How do you grip a protein surface where acidic side chains sit among nonpolar and aromatic ones? Carboxylates need water or a polar partner, while their oily neighbours favor being covered. That is the problem posed by the strands and loops of our site, on a CubicO group peptidase (beta-lactamase class C family) from Micromonosporaceae.

Here is the target: MSEDIRRAEYLVEAARRRFVQAGLPPAETALDPYAHGCMVHLDFAGDAEAGLTFTVTHRSDRIEVLDGADYSMSESELLEYLVMRARGTPPDQAFTARLLRA

And here is our starting binder, a nanobody of 118 residues: QVQLVETGGGLVQAGGSLRLSCATSGFISNVKYKGWYRQAPGKERELVASILNNGGTLYADSVKGRFTISRDNAKNTISLEMNSLKPDDTAVYYCNIGTGARAANRNWGQGTQVTVSS

Co-folded model of the target and the binder:
């Protein structure tokens, strides 16, 4: 439980740092812990309807992302995806195809 | 904007069961998450159960094995079946259907009171 929250907080902070590096305004976030994981809700600045949800667990490096489609991502893939979404850039088709859960 | 109405709360003895229902006027199949939250006096509101668009379910540690979330997209409802109720489950229960962090900041309605007597 607390390990999952700490990982979620780490990812939120990693995303915040990545947004600063990219010159992007900060996203708004909220955490909902559950048994063996934590759900993170993230809204991009300027468009409160433009958000996503991802779930993390300390027992896996994979992050499950809910953003129209269901994706499975590493931390680095998640951070890259969040920056693309924050910029409004269409996702690289090869990148997103590798992430889809069949 | 989605309209939410929680029903099914009440007074029940420990060990008993209740089924909560959340009627929506909107799009249950197009949201990022659907869930039940609760808030006991003097405590923060907490996630109880969530159902994801892929059908996956998430539960708070304190209710796992006792509570079951389900959905019926044809009727635009989500439900929470609560079994083996304990006094510590006493709280106001709210449903929430949202599209990201804004759902965490939504105005909460009145909810439905669940009271479990020892």
């Amino acid at each position: 439980m607390s390990e999952d929250i700490r990982r979620a907080e780490y990812l939120v902070e990693a995303a915040r740092r990545r947004f600063v590096q990219a010159g992007l305004p900060p996203a708004e976030t909220a955490l909902d812990p559950y048994a063996h994981g934590c759900m993170v809700h993230l809204d991009f600045a300027g468009d409160a309807e433009a958000g996503l949800t991802f779930t993390v667990t300390h027992r896996s490096d994979r992050i499950e992302v809910l953003d129209g489609a269901d994706y499975s991502m590493s931390e680095s893939e998640l951070l890259e995806y969040l920056v693309m979404r924050a910029r409004g850039t269409p996702p690289d088709q090869a990148f997103t195809a590798r992430l889809l859960r069949a | 904007q989605v309209q939410l109405v929680e029903t099914g709360g009440g007074l029940v003895q420990a060990g008993g069961s209740l089924r909560l229902s959340c009627a929506t006027s909107g799009f249950i199949s197009n949201v990022k998450y659907k869930g039940w939250y609760r808030q006991a006096p003097g405590k923060e509101r907490e996630l109880v159960a969530s159902i994801l668009n892929n059908g996956g379910t998430l539960y708070a540690d304190s209710v796992k094995g006792r509570f079951t979330i389900s959905r019926d997209n044809a009727k635009n409802t989500i439900s929470l079946e609560m079994n083996s109720l304990k006094p510590d489950d006493t709280a106001v229960y709210y449903c929430n259907i949202g599209t990201g962090a804004r759902a965490a900041n939504r105005n909460w309605g009145q909810g439905t009171q669940v009271t479990v007597s020892s």

Every structure and binding effect we discuss is computed rather than measured. Residues are numbered sequentially along each chain, not by an antibody scheme, and each step applies script-chosen edits to the running best.

## Step 1: Y33I/T99R

The Y33I/T99R variant of the binder is predicted to keep its affinity. In CDR1, isoleucine gives up the tyrosine's packing against target H41. In CDR3, where threonine only grazed the surface, arginine hydrogen-bonds to the backbone of target G51 and forms a salt bridge with target D67. Gain and loss may cancel, and we stay with the starting design.

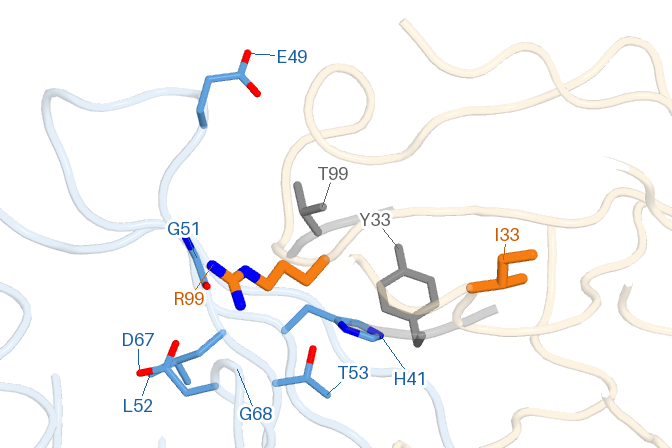
Here are Y33I and T99R near target H41, G51 and D67, with old side chains gray, new ones orange and target residues blue. Each close-up shows one of several predicted models, with close polar atoms joined by dashes; the text goes by what most predictions agree on, which may be fewer bonds.

## Step 2: L52Q

The L52Q substitution reduces predicted affinity for the target. This CDR2 leucine rests against target L66, and with glutamine the complex cannot be modelled confidently. A polar amide is plausibly a poor partner for that nonpolar spot, and we keep leucine.

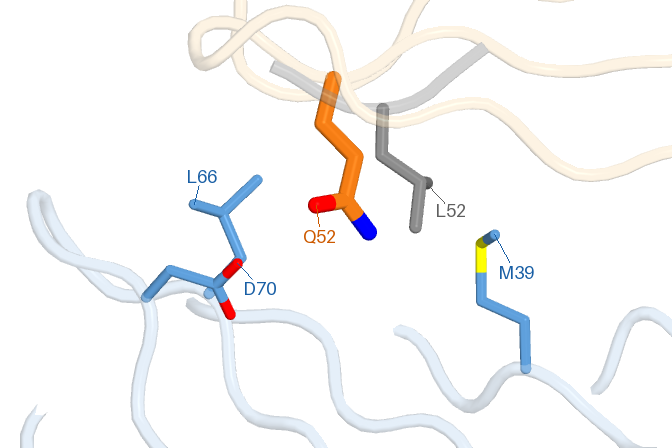
L52Q is shown with target M39, L66 and D70.

## Step 3: L58Y

With L58Y in place, the binder is expected to fall far short of the running best. The leucine, also in CDR2, lies against target Y34 and M39. Tyrosine may be too bulky there, though we have no reliable structure to check that against.

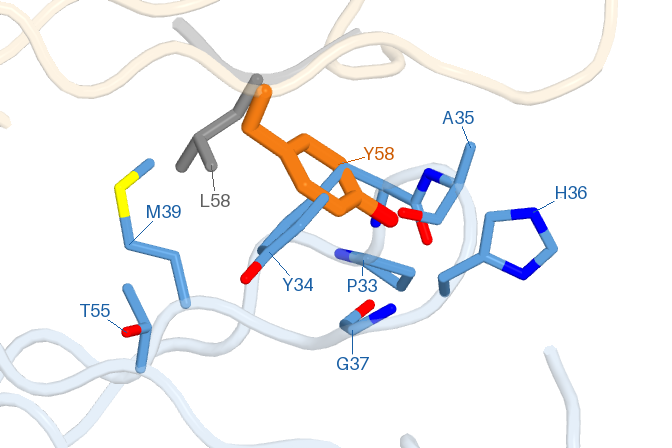
L58Y is laid onto the earlier design's pose, beside target Y34 and M39.

## Step 4: L52Y/Y59M

The L52Y/Y59M variant is predicted to bind the target far worse. It alters both the leucine touching target L66 and the CDR2 tyrosine whose backbone hydrogen-bonds to that of target A35. No dependable pose emerges, and we cannot divide the blame.

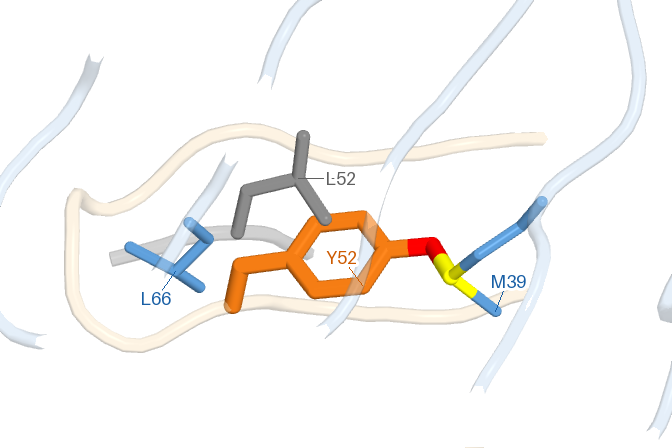
L52Y appears beside target M39 and L66.

## Step 5: L58A/G100Y

The L58A/G100Y variant loses a great deal of predicted affinity. Alanine offers less surface to target Y34 and M39, while tyrosine replaces a CDR3 glycine that skims target H41 and D43. A gap or crowding could each hurt, but the binder's placement is too uncertain to tell.

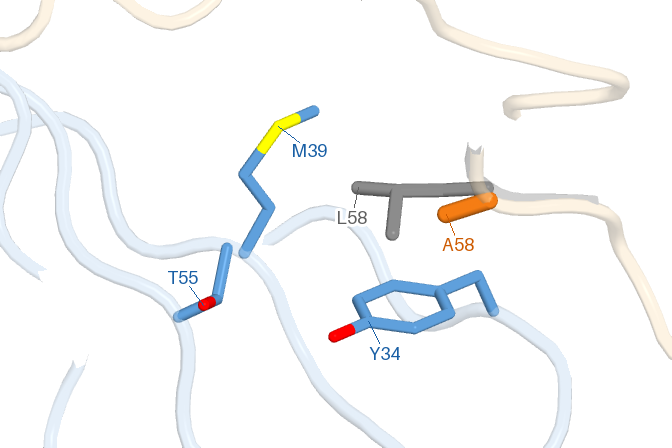
L58A is overlaid on the earlier pose, with target Y34, M39 and T55.

## Step 6: Y59N/G100A

The Y59N/G100A pair sharply reduces computed affinity and leaves no convincing complex. Asparagine could in principle keep the backbone bond to target A35, and alanine adds only a methyl near target H41 and D43. The old contacts don't explain so large a loss, although either edit might disturb the binder's own conformation.

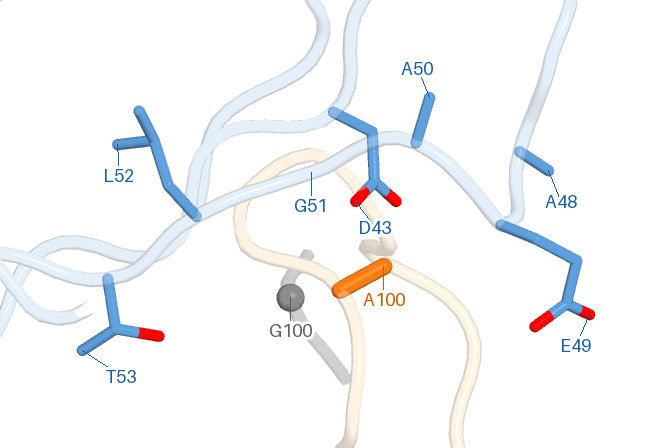
G100A is placed on the earlier pose, near target D43, E49 and G51.

## Step 7: L58M/A101F

With L58M/A101F in place, the binder is predicted to underperform the running best by a wide margin. Flexible methionine replaces the leucine on target Y34 and M39, and a large ring replaces the CDR3 alanine tucked against target T29, H41 and D43. Either could spoil the fit, and the new contacts remain unresolved.

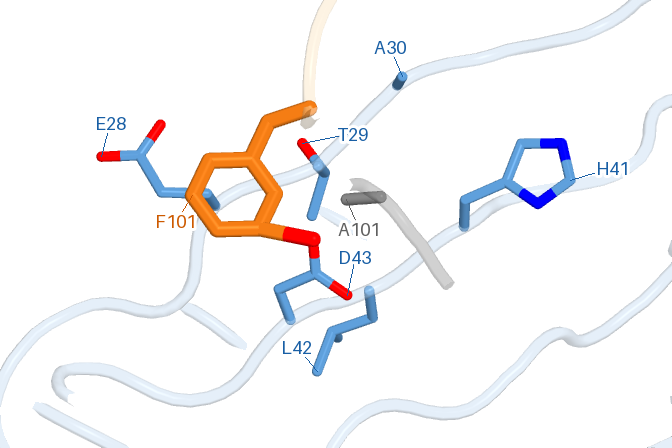
A101F is shown among target T29, H41 and D43.

## Step 8: Y33L/L52Y/G100A

The Y33L/L52Y/G100A variant is expected to bind much more weakly. Binder Y33 and L52 lay against target H41 and L66 respectively, and now no trustworthy pose appears. L52Y and G100A have each featured in an earlier loss, but neither is tested alone. The starting design remains our running best.

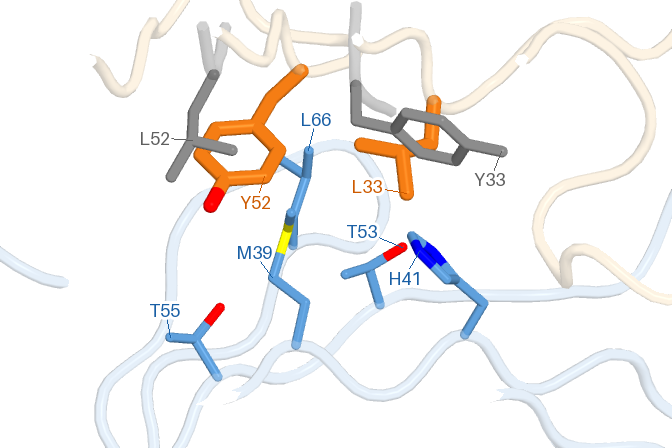
Y33L and L52Y appear with target M39, H41 and L66.

## Step 9: N53S

The N53S variant of the binder gains predicted affinity. This CDR2 asparagine had no lasting contact with the target, and serine only brushes target L66, so direct contacts hardly explain the gain. Perhaps the smaller side chain helps the loop settle. We carry N53S forward.

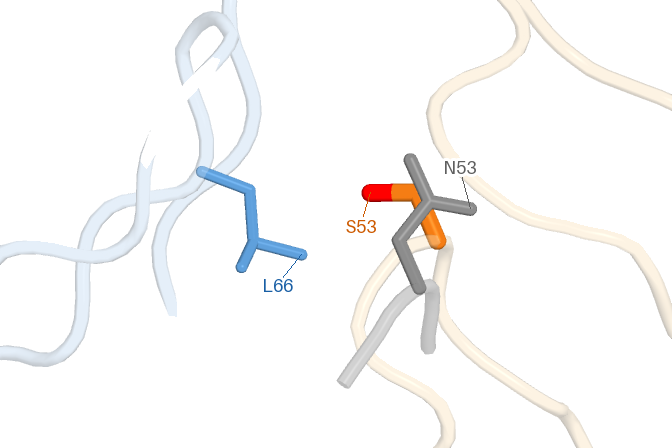
N53S is shown next to target L66.

## Step 10: Y33W/Y59L/R102S

The Y33W/Y59L/R102S combination greatly reduces modelled affinity, and its binding mode is unclear. In the running best, CDR3's R102 forms salt bridges with target E28 and D43, which serine cannot do. That is a plausible cost, but the residues facing target H41 and A35 change too.

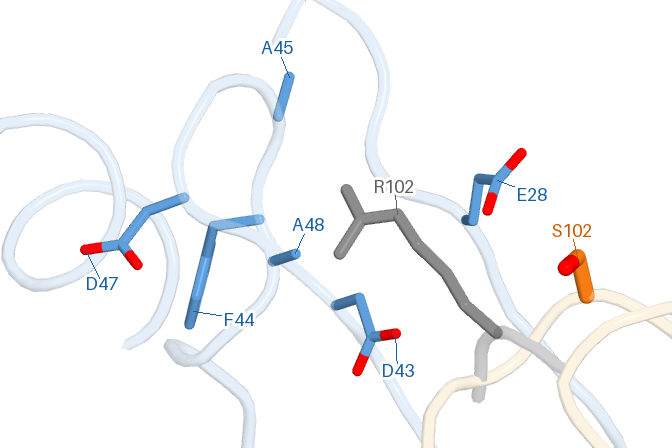
R102S is shown with target E28, D43 and A48.

## Step 11: L52V

With L52V in place, the binder trails far behind the running best in predicted affinity. Valine is nonpolar but shorter, and may not reach target L66, though no reliable pose confirms this. Together with the glutamine result, it suggests that both leucine's shape and its oily character matter.

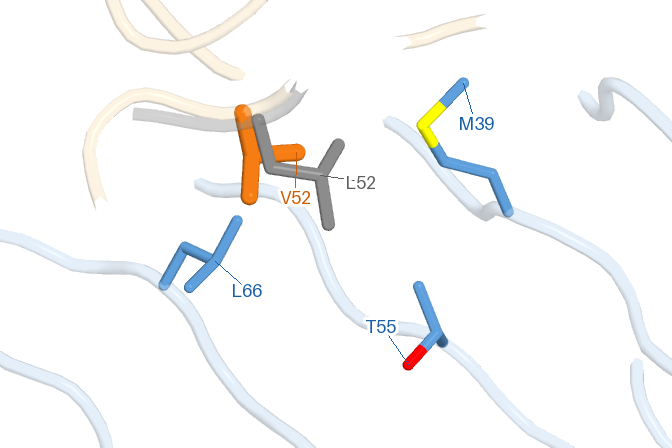
L52V is laid onto the earlier pose, near target M39, T55 and L66.

## Step 12: S50Y/Y59L/T99R

The S50Y/Y59L/T99R variant is computed to bind far worse, with no well-defined complex. Binder S50 only skimmed target M39, T99 grazed target D43, and Y59 bonded to the backbone of target A35. Since T99R was tolerated in step 1, suspicion leans toward the CDR2 edits, though neither is isolated.

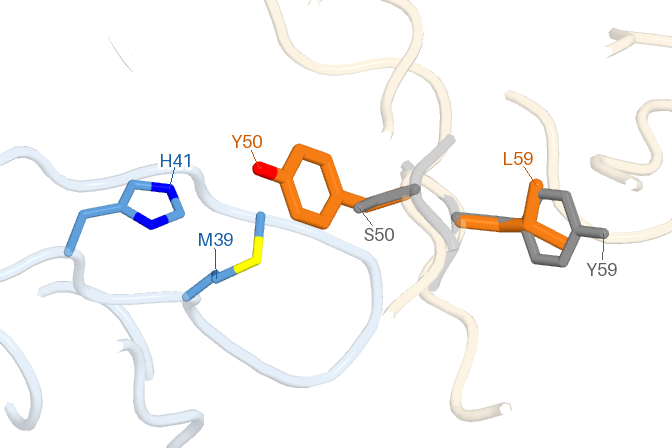
S50Y and Y59L are overlaid on the earlier pose, with target M39 and H41.

## Step 13: S53N/R102S

The S53N/R102S variant suffers a large drop in predicted affinity and cannot be placed with confidence. Notice that this is simply the starting design with R102S. Undoing step 9 presumably costs something, but the size of the fall suggests that the arginine, with its bridges to target E28 and D43, matters as well.

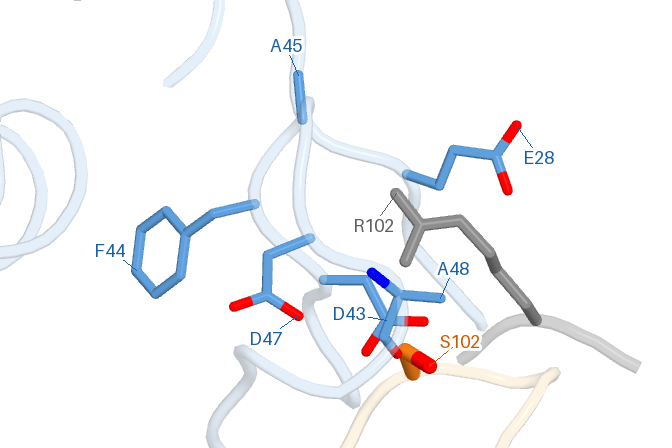
R102S is set on the earlier pose, beside target E28 and D43.

## Step 14: G56R/A104K

The G56R/A104K pair enhances predicted affinity for the target. Neither position had a stable contact before. Now R56 in CDR2 forms a salt bridge with target E64 and hydrogen-bonds to target Y34 and T55, while K104 in CDR3 lies against target A30 and pairs with target D32. Matching positive charges to these acids probably helps, though we can't credit either edit alone. Both join the running best.

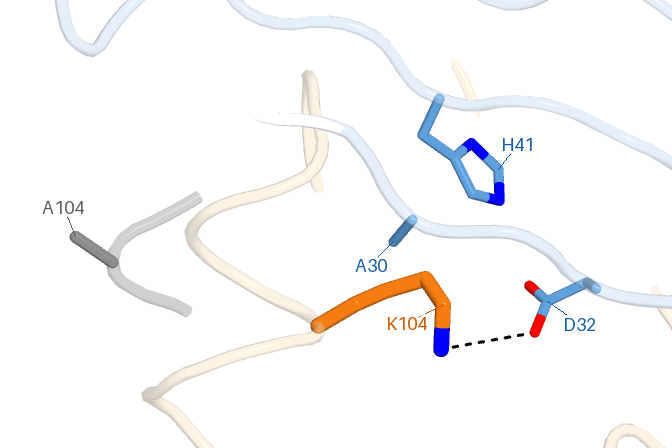
A104K is shown near target A30, D32 and H41, with the old binder laid onto the new pose.

## Step 15: N30R

With N30R in place, the binder is predicted to match the running best. This CDR1 position only grazes target E49 before and after, although binder R102 picks up packing against target A48. Extra positive charge that forms no salt bridge seems to add little, and we leave it behind.

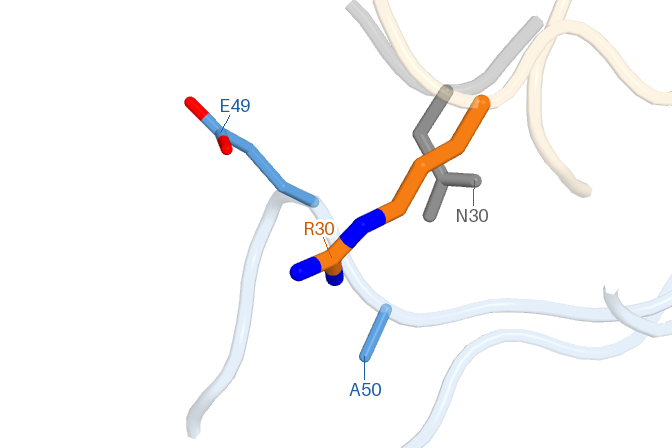
N30R appears beside target E49 and A50.

## Step 16: S29L/S50F

The S29L/S50F variant is expected to bind the target far worse. Binder position 29 makes no lasting contact either way, while F50 presses against target M39 and H41, and the pose shifts. Binder K32 gains a salt bridge to target D43 but loses its bond to the backbone of target G51. Binder L47 moves from target D32 to P33 and Y34, and binder N54 leaves target L66. The ring may be displacing the binder from a better fit, and we keep neither edit.

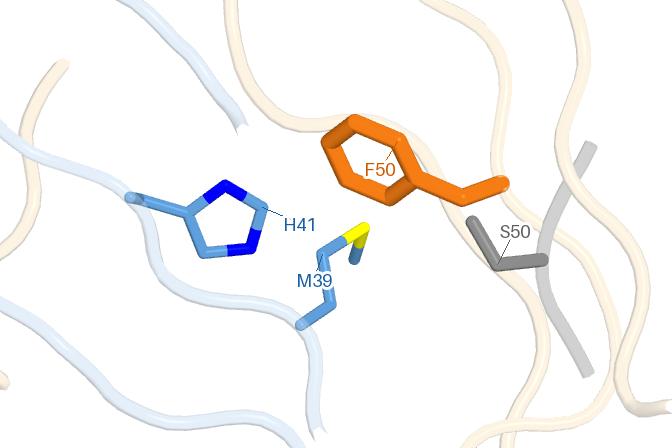
S50F is shown with target M39 and H41.

## Step 17: I28T/K32Y/A101V

The I28T/K32Y/A101V variant gains computed affinity. In CDR1, position 32 trades its salt bridge with target D67 and its bond to target G51 for aromatic packing across target L66, D67 and G68. Binder position 101 leaves target T29, H41 and D43 to brush the E49 to G51 stretch, and position 28 still has no steady partner.

The pose shifts, too. Binder Y33 now meets target M39 and hydrogen-bonds to target H41 and T53, while binder Y37 and N54 let go of target D32 and L66 respectively. The gain may come from this whole rearrangement, and all three edits go forward.

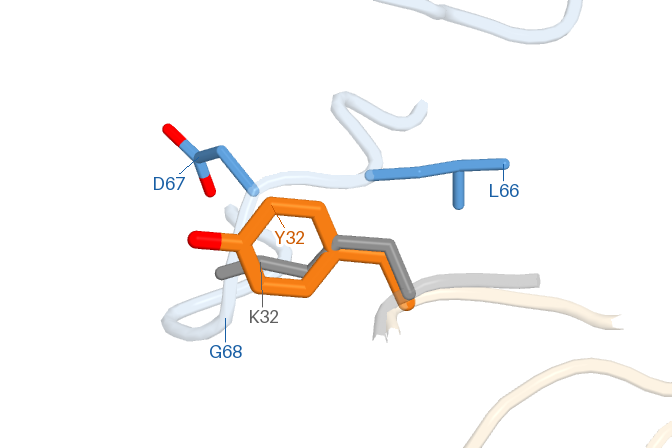
K32Y is shown by target L66, D67 and G68, with the old binder laid onto the new pose.

## Step 18: T99K/R102H

The T99K/R102H pair is neutral with respect to predicted affinity. Lysine reaches the backbone of target E49 from a previously idle position. Histidine contacts target D43 and A48 but lacks the arginine's bonds to target F44, G46 and E49. As the pose moves, binder Y33 loses its new hydrogen bonds, while binder Y37 regains one to target D32 and binder Y32 adds one to target G68. The exchanges seem to balance, so the running best stands.

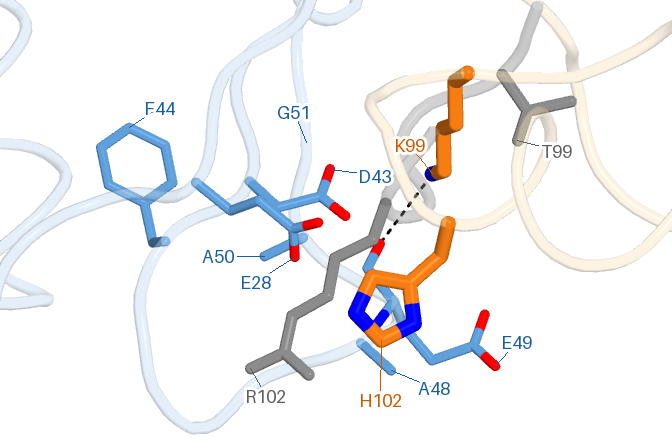
T99K and R102H appear among target D43, F44, A48 and E49.

## What this target asks of a binder

Our best design comes from step 17. It carries I28T/K32Y/N53S/G56R/A101V/A104K and is predicted to bind far better than the start, with a confidently modelled interface.

Here is its sequence: QVQLVETGGGLVQAGGSLRLSCATSGFTSNVYYKGWYRQAPGKERELVASILSNGRTLYADSVKGRFTISRDNAKNTISLEMNSLKPDDTAVYYCNIGTGVRAKNRNWGQGTQVTVSS

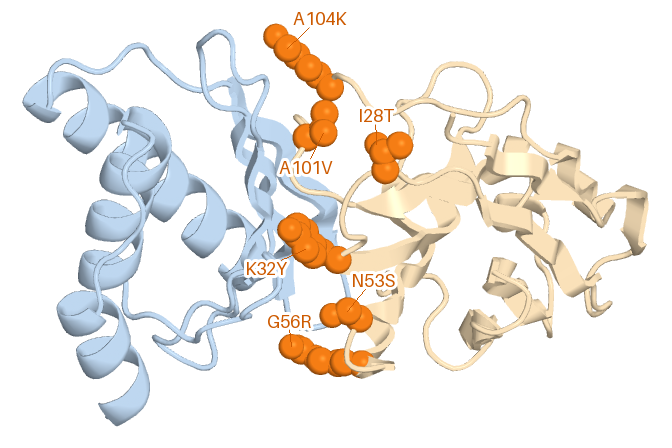
The whole final complex shows the target in pale blue, the binder in pale orange and the side chains that differ from the start as orange spheres.

So what do the predictions favor? First, closely fitted nonpolar contacts, with binder L52 on target L66 and binder L58 on target Y34 and M39. Alongside these they favor tyrosines, with binder Y32 covering target L66 to G68 and binder Y33 combining packing with hydrogen bonds to target H41 and T53. Framework residues L47 and D61 extend the contact to target D32 and A35.

Second, they favor long, positively charged side chains that reach specific partners. Binder R56 pairs with target E64, K104 ends up paired with target E28, and R102 bonds to the backbone of target F44 and G46. The binder's own backbone contributes too, joining Y59 to target A35, G100 to target G51, and A103 and K104 to target D43. At binder position 53, serine is favored over asparagine despite scant contact.

Finally, the predictions argue against a polar or shorter residue at binder position 52 and against tyrosine at 58. Less certainly, because those edits came in combinations, they discourage aromatic rings at 50, serine at 102, and replacing Y59 or G100. The favored binder keeps its fitted leucines and places positive charge where it can actually reach one of the target's acids.